# Side-chain swaps in a minibinder against a hydrogenase maturation protease

The target was a hydrogenase maturation protease from Chloroflexota.

Target sequence: MRLVIGIGNTLRGDDGIGVAVAERVAAQHSAPDLEVIACHQLTPELIALISQAEQVIFVDASVTQPSGSLQVQPLDPEQAPMLSVHHTSPSALLMAAKVLYGAQPHSTLITVGAQEFGFTEQFSQPVAEALPRAVRLVLSLLGRQSSEAH

Starting binder sequence: GKIILYLSGLSEEEKRILREVAEALKKNGLDNDVQIFFVYDEDGEPYLQILVLNPKTGIWQLADIYIKMEDLPNVDEIVKKFVDEVREEMR

Folding the sequences together gives this model.
């Protein structure tokens, strides 16, 4: 099973981008082994679902990268930093899935550079332009099969 | 740098384009590792998704190159612009 998790608050401007990406992926790509979750925040109930996946892609906003830019980061639960007890992170869920279920899915975090978090459902222009690019990137990462090295 | 092409599901022409891009990247001396996908946008226009590794952070940045089927003879010029942009961005 392949799992896509879009994270964010759709009422807080650019913070909704992860949810929007996930919803568009679900609308554009139908596969029997694909599950798509859109959530405001990560919760421990996702641990069991993550433990059943072969691949997990998280999509979230980031304030530490240029607005509208897209970054891809492999996630390794063994390298997760010590975490604040106030936040559930993708790495914390992966560590819990490993500890509780012995599961180690191939895991990736996609972040979209975000700048505006006002009380709106509208995206800033750079994030709005990034949305279709982020959807294509998720689909490309889901479809990774054979490769040729040069 | 290392160049990885994802070829599954592509036509022979699309594969040829990716291989030409890989050769042009080598010719222009791109230091970064890259992963390359050939995709179509919502309007059916082809483009390349290129993940570029930042070796300092281990994080991949997405950089896209738009191509049109009628513009294929310009791969060298498009790639040269791309390499210059990557060098500027990752200074």
């Amino acid at each position: 099973m392949r799992l896509v998790i879009g994270i964010g608050n759709t009422l807080r401007g650019d913070d909704g981008i992860g949810v929007a990406v996930a919803e568009r992926v679900a609308a554009q790509h139908s596969a029997p082994d694909l599950e798509v979750i859109a959530c405001h925040q990560l919760t421990p109930e996702l641990i069991a679902l993550i433990s059943q996946a072969e691949q997990v892609i998280f999509v979230d906003a980031s304030v530490t990268q240029p607005s509208g830019s897209l970054q891809v980061q492999p996630l390794d639960p063994e390298q997760a930093p010590m975490l604040s007890v106030h936040h559930t992170s993708p790495s914390a869920l992966l560590m819990a899935a490993k500890v509780l279920y012995g599961a180690q899915p191939h895991s990736t975090l996609i972040t979209v550079g975000a700048q505006e978090f006002g009380f709106t459902e509208q995206f800033s222009q750079p994030v709005a332009e990034a949305l279709p690019r982020a959807v294509r990137l998720v689909l490309s990462l889901l479809g990774r099969q054979s490769s040729e090295a040069h | 740098g290392k160049i990885i092409l994802y070829l599954s599901g592509l036509s022979e022409e699309e594969k040829r384009i990716l291989r030409e891009v890989a050769e042009a990247l080598k010719k222009n001396g791109l230091d970064n590792d890259v992963q390359i996908f050939f995709v179509y946008d919502e309007d059916g226009e082809p483009y390349l998704q290129i993940l570029v590794l930042n070796p300092k952070t281990g994080i991949w940045q997405l950089a896209d190159i738009y191509i049109k089927m009628e513009d294929l003879p310009n791969v060298d010029e498009i790639v040269k612009k791309f390499v210059d942009e990557v060098r500027e961005e990752m200074r």

All structures and binding effects described here came from computation, not from experiment.

## Glu42Asp/Asp64Leu

Introduced into the starting binder, Glu42Asp/Asp64Leu produced a large loss in predicted binding. Binder Glu42, in a loop, had formed a salt bridge with target Arg24, and Asp64, on strand 4, another with target Arg133. The variant could not be placed reliably. Shortening one acid and removing the other may have disrupted both pairings, though their effects were not separated. The starting binder remained the working design.

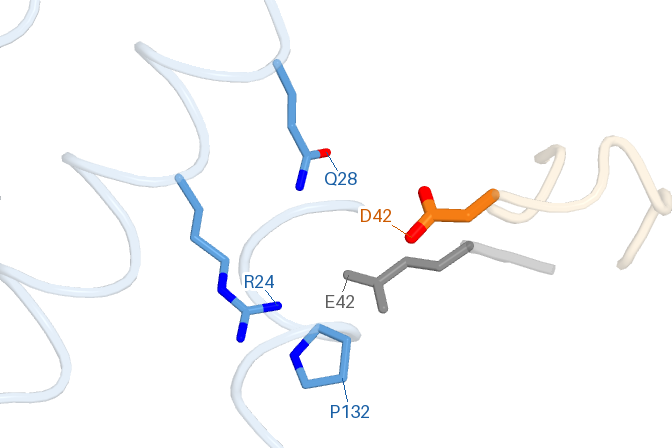
Glu42Asp overlaid on the earlier pose near target Arg24, Gln28 and Pro132, with the old side chain gray, the new one orange and target residues blue. Throughout, dashed lines are the polar contacts of just the one model drawn; the text goes by what most predictions agree on, which may be fewer bonds.

## Gln49Tyr/Leu51Arg

Predicted affinity declined steeply with Gln49Tyr/Leu51Arg, and both swaps were dropped. On binder strand 3, Gln49 had rested against target Arg136 and hydrogen-bonded to Ser140, while Leu51 lay against target Val72 and Leu137. No dependable binding mode emerged afterward. Arginine would bring charge into a nonpolar patch, and tyrosine might be too bulky for the glutamine's place.

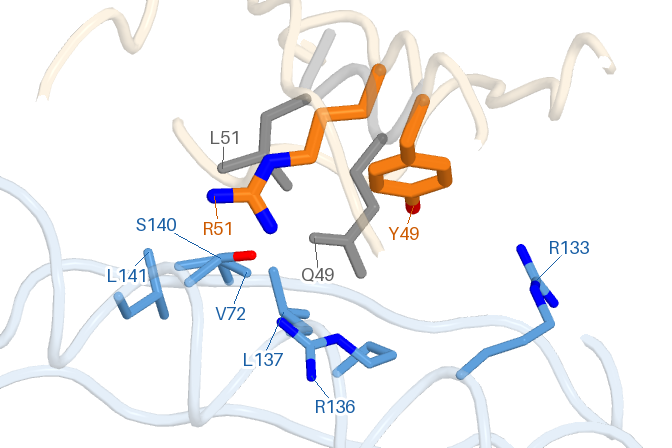
Gln49Tyr/Leu51Arg overlaid on the earlier pose near target Val72, Arg136, Leu137 and Ser140.

## Leu5Val

Computed affinity following Leu5Val turned out far lower, so leucine stayed. Binder Leu5, on strand 1, had made a backbone hydrogen bond with target Glu148 and nestled against His150. With valine, the binder's placement became uncertain. Valine offers the same backbone groups, so its shorter, beta-branched side chain was the likely problem.

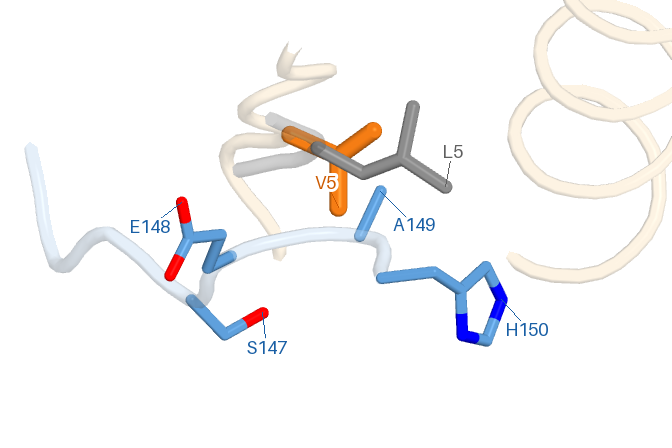
Leu5Val beside target Ser147, Glu148, Ala149 and His150.

## Lys2Glu

Lys2Glu left the modelled interaction essentially undisturbed and was not kept. Lys2, in a binder loop, had only grazed target His150, and glutamate likewise just brushed Ala149 and His150. So marginal a contact probably explained why reversing the charge mattered little.

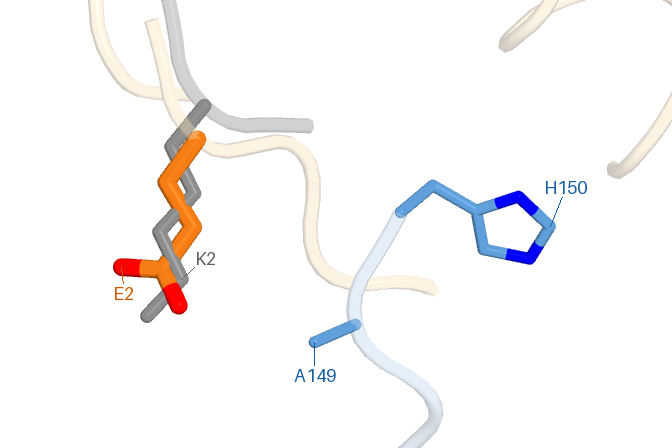
Lys2Glu beside target Ala149 and His150.

## Phe37Thr/Leu62Trp

The Phe37Thr/Leu62Trp design was expected to bind much less avidly than the working design and was set aside. Phe37, on binder strand 2, had covered target Ser140 and Arg144. Leu62, on strand 4, had paired its backbone with target Leu70 and contacted both Leu70 and Leu137. The new complex was too uncertain to interpret. Lost surface at position 37, crowding at 62, or both could have been responsible.

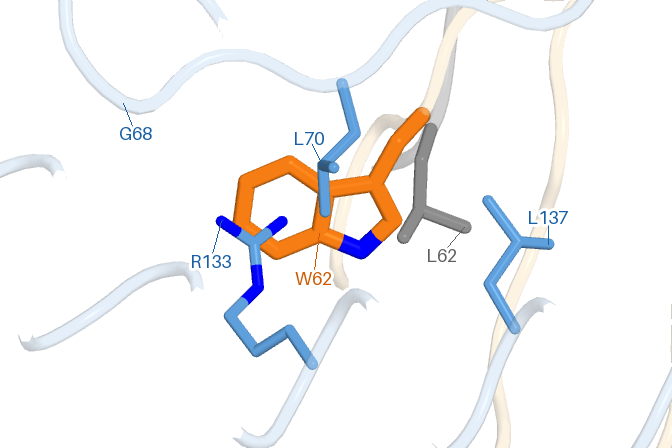
Leu62Trp overlaid on the earlier pose near target Leu70, Arg133 and Leu137.

## Leu62Met

Introduced alone into the working design, Leu62Met caused a large loss in predicted binding and was discarded. Leucine's fit against target Leu70 and Leu137 gave way to no clearly defined arrangement. Since methionine is also nonpolar and similar in size, the site appeared to depend on leucine's branched shape.

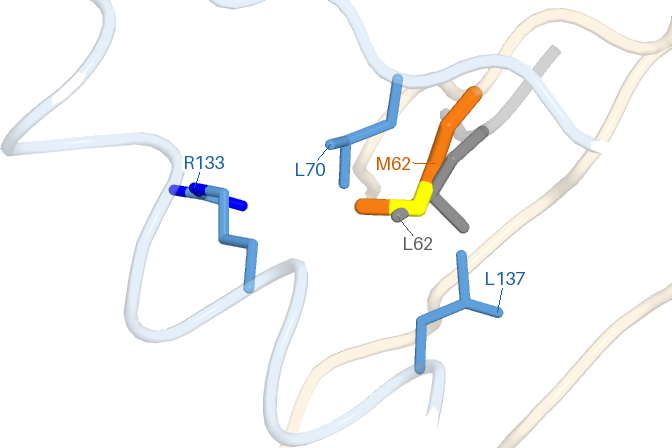
Leu62Met beside target Leu70, Arg133 and Leu137.

## Gln61Asn

Predicted affinity improved with Gln61Asn, which entered the working design. On binder strand 4, Gln61 had only skimmed target Leu70 and Gln71, whereas asparagine hydrogen-bonded to Gln71. The shorter side chain presumably positioned its amide better. Elsewhere, binder Tyr47 gained a hydrogen bond to target Arg136, and binder Trp60 reached target Pro74. Binder Gln49 and Leu51 lost their packing against target Arg136 and Leu137, respectively.

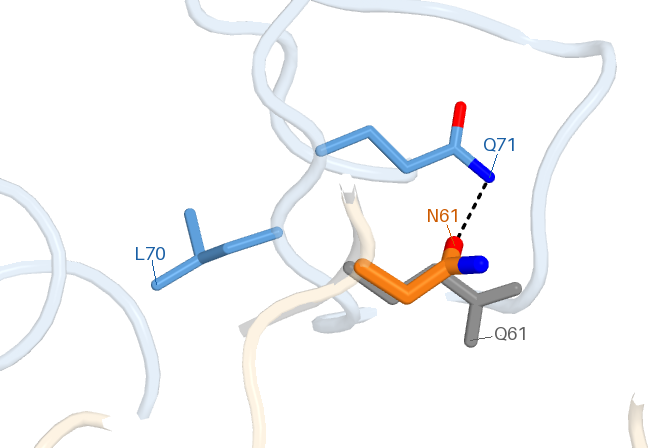
Gln61Asn beside target Leu70 and Gln71.

## Phe37Met

Modelled affinity after Phe37Met came out much lower, and phenylalanine was retained. Methionine still touched target Ser140 but exchanged Arg144 for Leu137. Binder Gln49 gained a hydrogen bond to the backbone of target Arg133, and binder Tyr6 traded target Ser147 for Ser146. Target Glu148, however, lost its backbone bond to binder Leu5 and its contact with Leu7. The aromatic ring may therefore have helped hold the target's C-terminal stretch against strand 1.

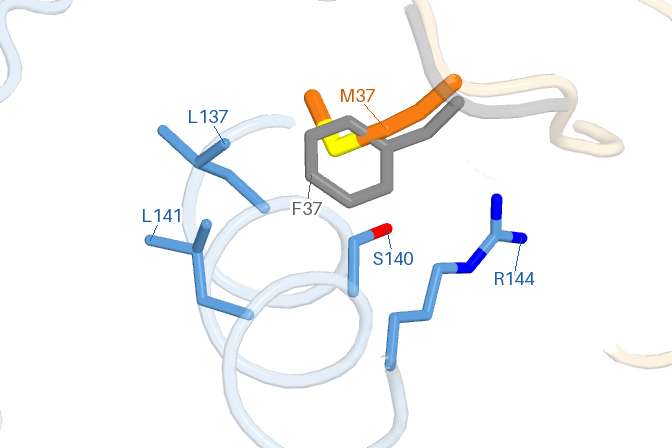
Phe37Met beside target Leu137, Ser140, Leu141 and Arg144.

## Ile59His

Ile59His undermined the predicted interaction and was not carried forward. Ile59, on binder strand 4, had leaned on target Gln71 and Gln73. Histidine kept the Gln73 contact and hydrogen-bonded to Gln71, while binder Val39 met target Arg136. These contacts did not readily explain the decline, although a new hydrogen bond need not repay the cost of taking polar groups out of water.

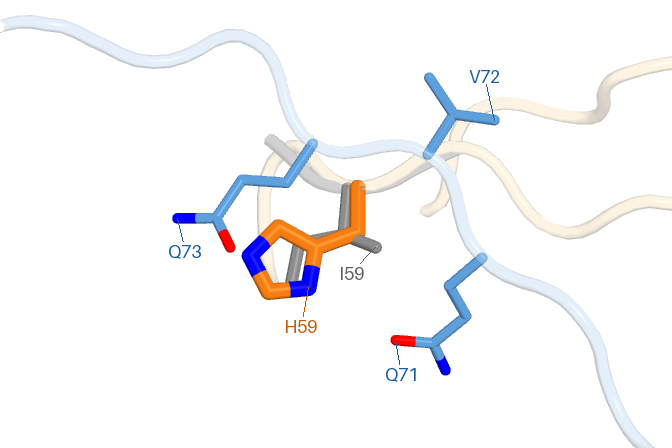
Ile59His beside target Gln71, Val72 and Gln73.

## Gln35Glu/Asp64Glu

The Gln35Glu/Asp64Glu variant was expected to bind more avidly and became the working design. On binder strand 2, position 35 turned a hydrogen bond with target Arg144 into a salt bridge. Binder Glu64 preserved the bridge to target Arg133 and also lay along that residue.

Binder Gln49 gained a hydrogen bond to the backbone of target Arg133 and packing against Arg136 and Leu137, while binder Tyr47 let go of Arg136. Both added charge and longer reach plausibly suited this arginine-rich surface, but this design did not distinguish them.

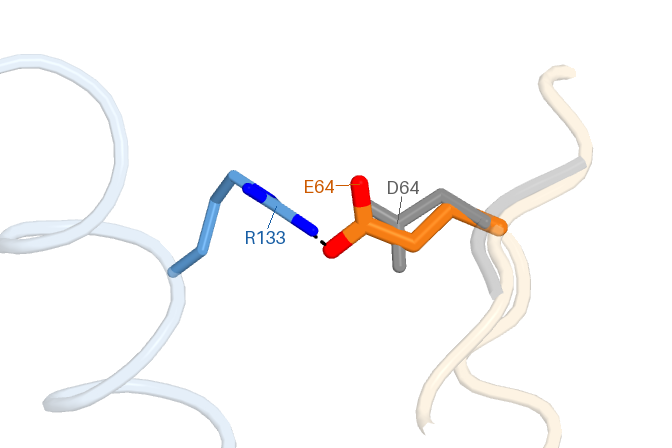
Asp64Glu beside target Arg133.

## Ile59Trp/Glu64Lys

Placed in the working design, Ile59Trp/Glu64Lys produced a severe loss in computed binding and was dropped. Binder Ile59 had contacted target Gln71 and Gln73, and binder Glu64 had paired with target Arg133. The variant had no trustworthy docked position. Lysine would be expected to repel the arginine, though tryptophan's bulk may also have contributed.

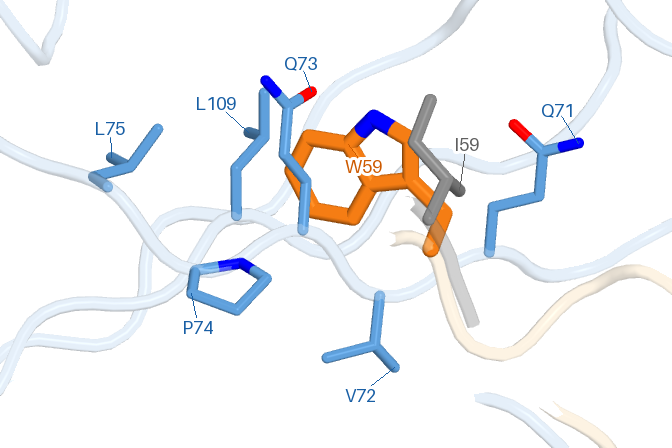
Ile59Trp overlaid on the earlier pose near target Gln71, Val72, Gln73 and Pro74.

## Arg19Tyr/Phe37Lys

Predicted affinity for Arg19Tyr/Phe37Lys fell far below that of the working design, which stayed unchanged. Arg19, on binder helix 1, had formed a salt bridge with target Glu148, but tyrosine found no lasting partner. Binder Lys37 replaced the ring's packing with hydrogen bonds to target Ser140.

The binder shifted, bringing its Glu42 and Tyr47 onto target Arg136, while its Ile3 and Leu5 lost their backbone bonds to target His150 and Glu148. Either swap could have loosened this strand pairing.

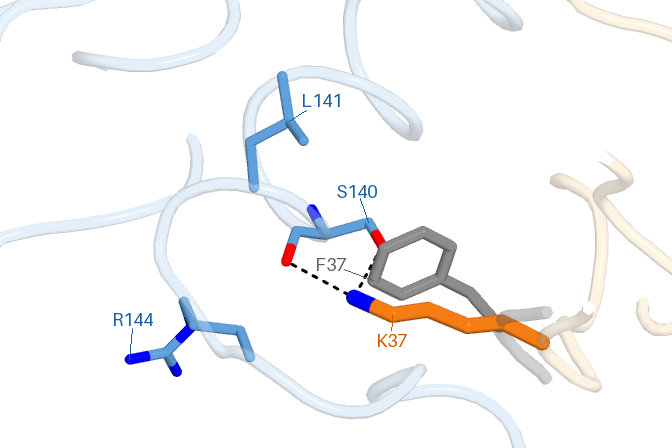
Phe37Lys beside target Ser140, Leu141 and Arg144.

## Val34Ala/Gln49Leu

Computed affinity following Val34Ala/Gln49Leu proved far lower, and neither swap was kept. Val34, on binder strand 2, had made no persistent target contact. Binder Gln49 had hydrogen-bonded to target Ser140 and the Arg133 backbone while touching Arg136 and Leu137. The variant's orientation was unresolved. Leucine's side chain cannot supply those bonds, although alanine might also have disturbed the binder's own fold.

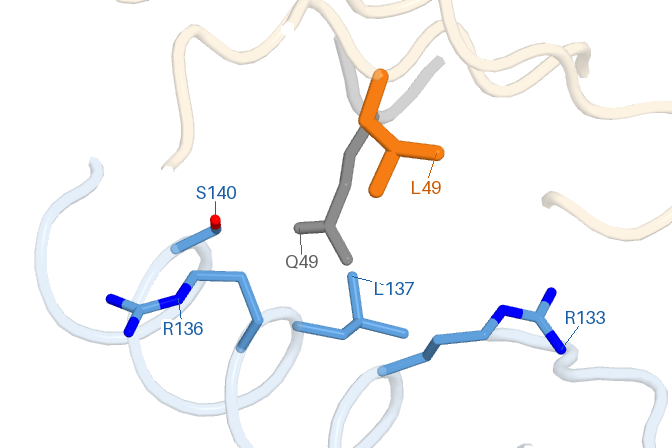
Gln49Leu overlaid on the earlier pose near target Arg133, Arg136, Leu137 and Ser140.

## Tyr47Glu/Glu89Met

Tyr47Glu/Glu89Met reinforced the modelled interaction, and both swaps joined the working design. Tyr47, on binder strand 3, had scarcely reached target Arg136, whereas glutamate formed a salt bridge with it. Position 89, on helix 2, had no stable target contact before or after. Binder Gln49 lost its contacts with the target's Arg133 backbone and Leu137, and binder Trp60 left target Pro74. The new bridge was the likelier source of the gain, but it was not tested alone.

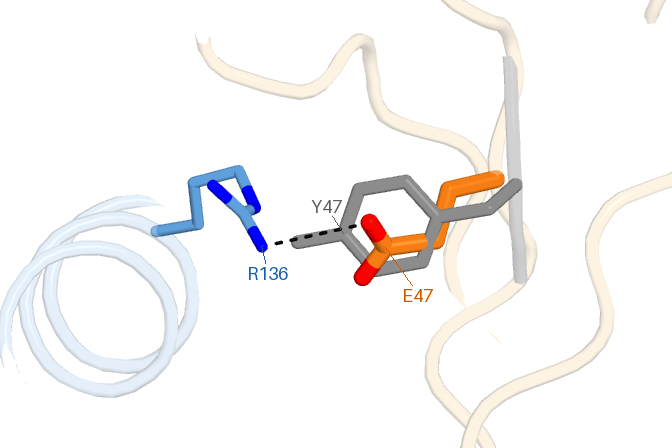
Tyr47Glu beside target Arg136.

## Glu64Asp

The Glu64Asp design was predicted to bind far less avidly, so glutamate stayed. Both acids formed a salt bridge with target Arg133, and binder Trp60 even regained target Pro74, so the contacts did not account for the drop. Glutamate's extra length may have allowed a less strained pairing.

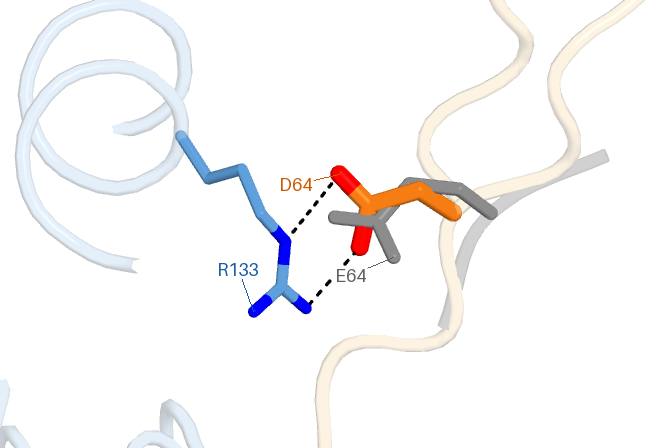
Glu64Asp beside target Arg133.

## Gln35Glu/Tyr47Glu/Gln61Asn/Asp64Glu/Glu89Met

The best design overall combined these swaps. It was predicted to bind far better than the starting binder, with a confidently modelled interface.

Final binder sequence: GKIILYLSGLSEEEKRILREVAEALKKNGLDNDVEIFFVYDEDGEPELQILVLNPKTGIWNLAEIYIKMEDLPNVDEIVKKFVDEVREMMR

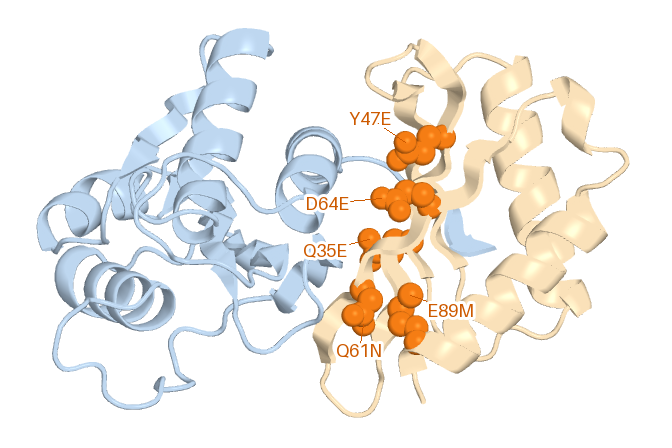
The final complex, with the target pale blue, the binder pale orange and side chains that differ from the start as orange spheres.

## What the target wanted from a binder

The predictions favored backbone pairing at both ends of the interface: binder Ile3 and Leu5 with target His150 and Glu148, and binder Trp60 and Leu62 with target Val72 and Leu70. Between them, the preferred design set glutamates at 35, 47 and 64 against target Arg144, Arg136 and Arg133. It also kept leucines at 5, 51 and 62, phenylalanine at 37 and isoleucine at 59 for packing, Gln49 and Asn61 for hydrogen bonds, and Arg19 opposite target Glu148.

The predictions disfavored designs that loosened strand 1 or put positive charge at 37, 51 or 64, although those charges always arrived with another swap. They also argued against assuming that similar side chains are interchangeable, since Leu5Val, Phe37Met, Leu62Met and Glu64Asp each sharply reduced computed binding on their own.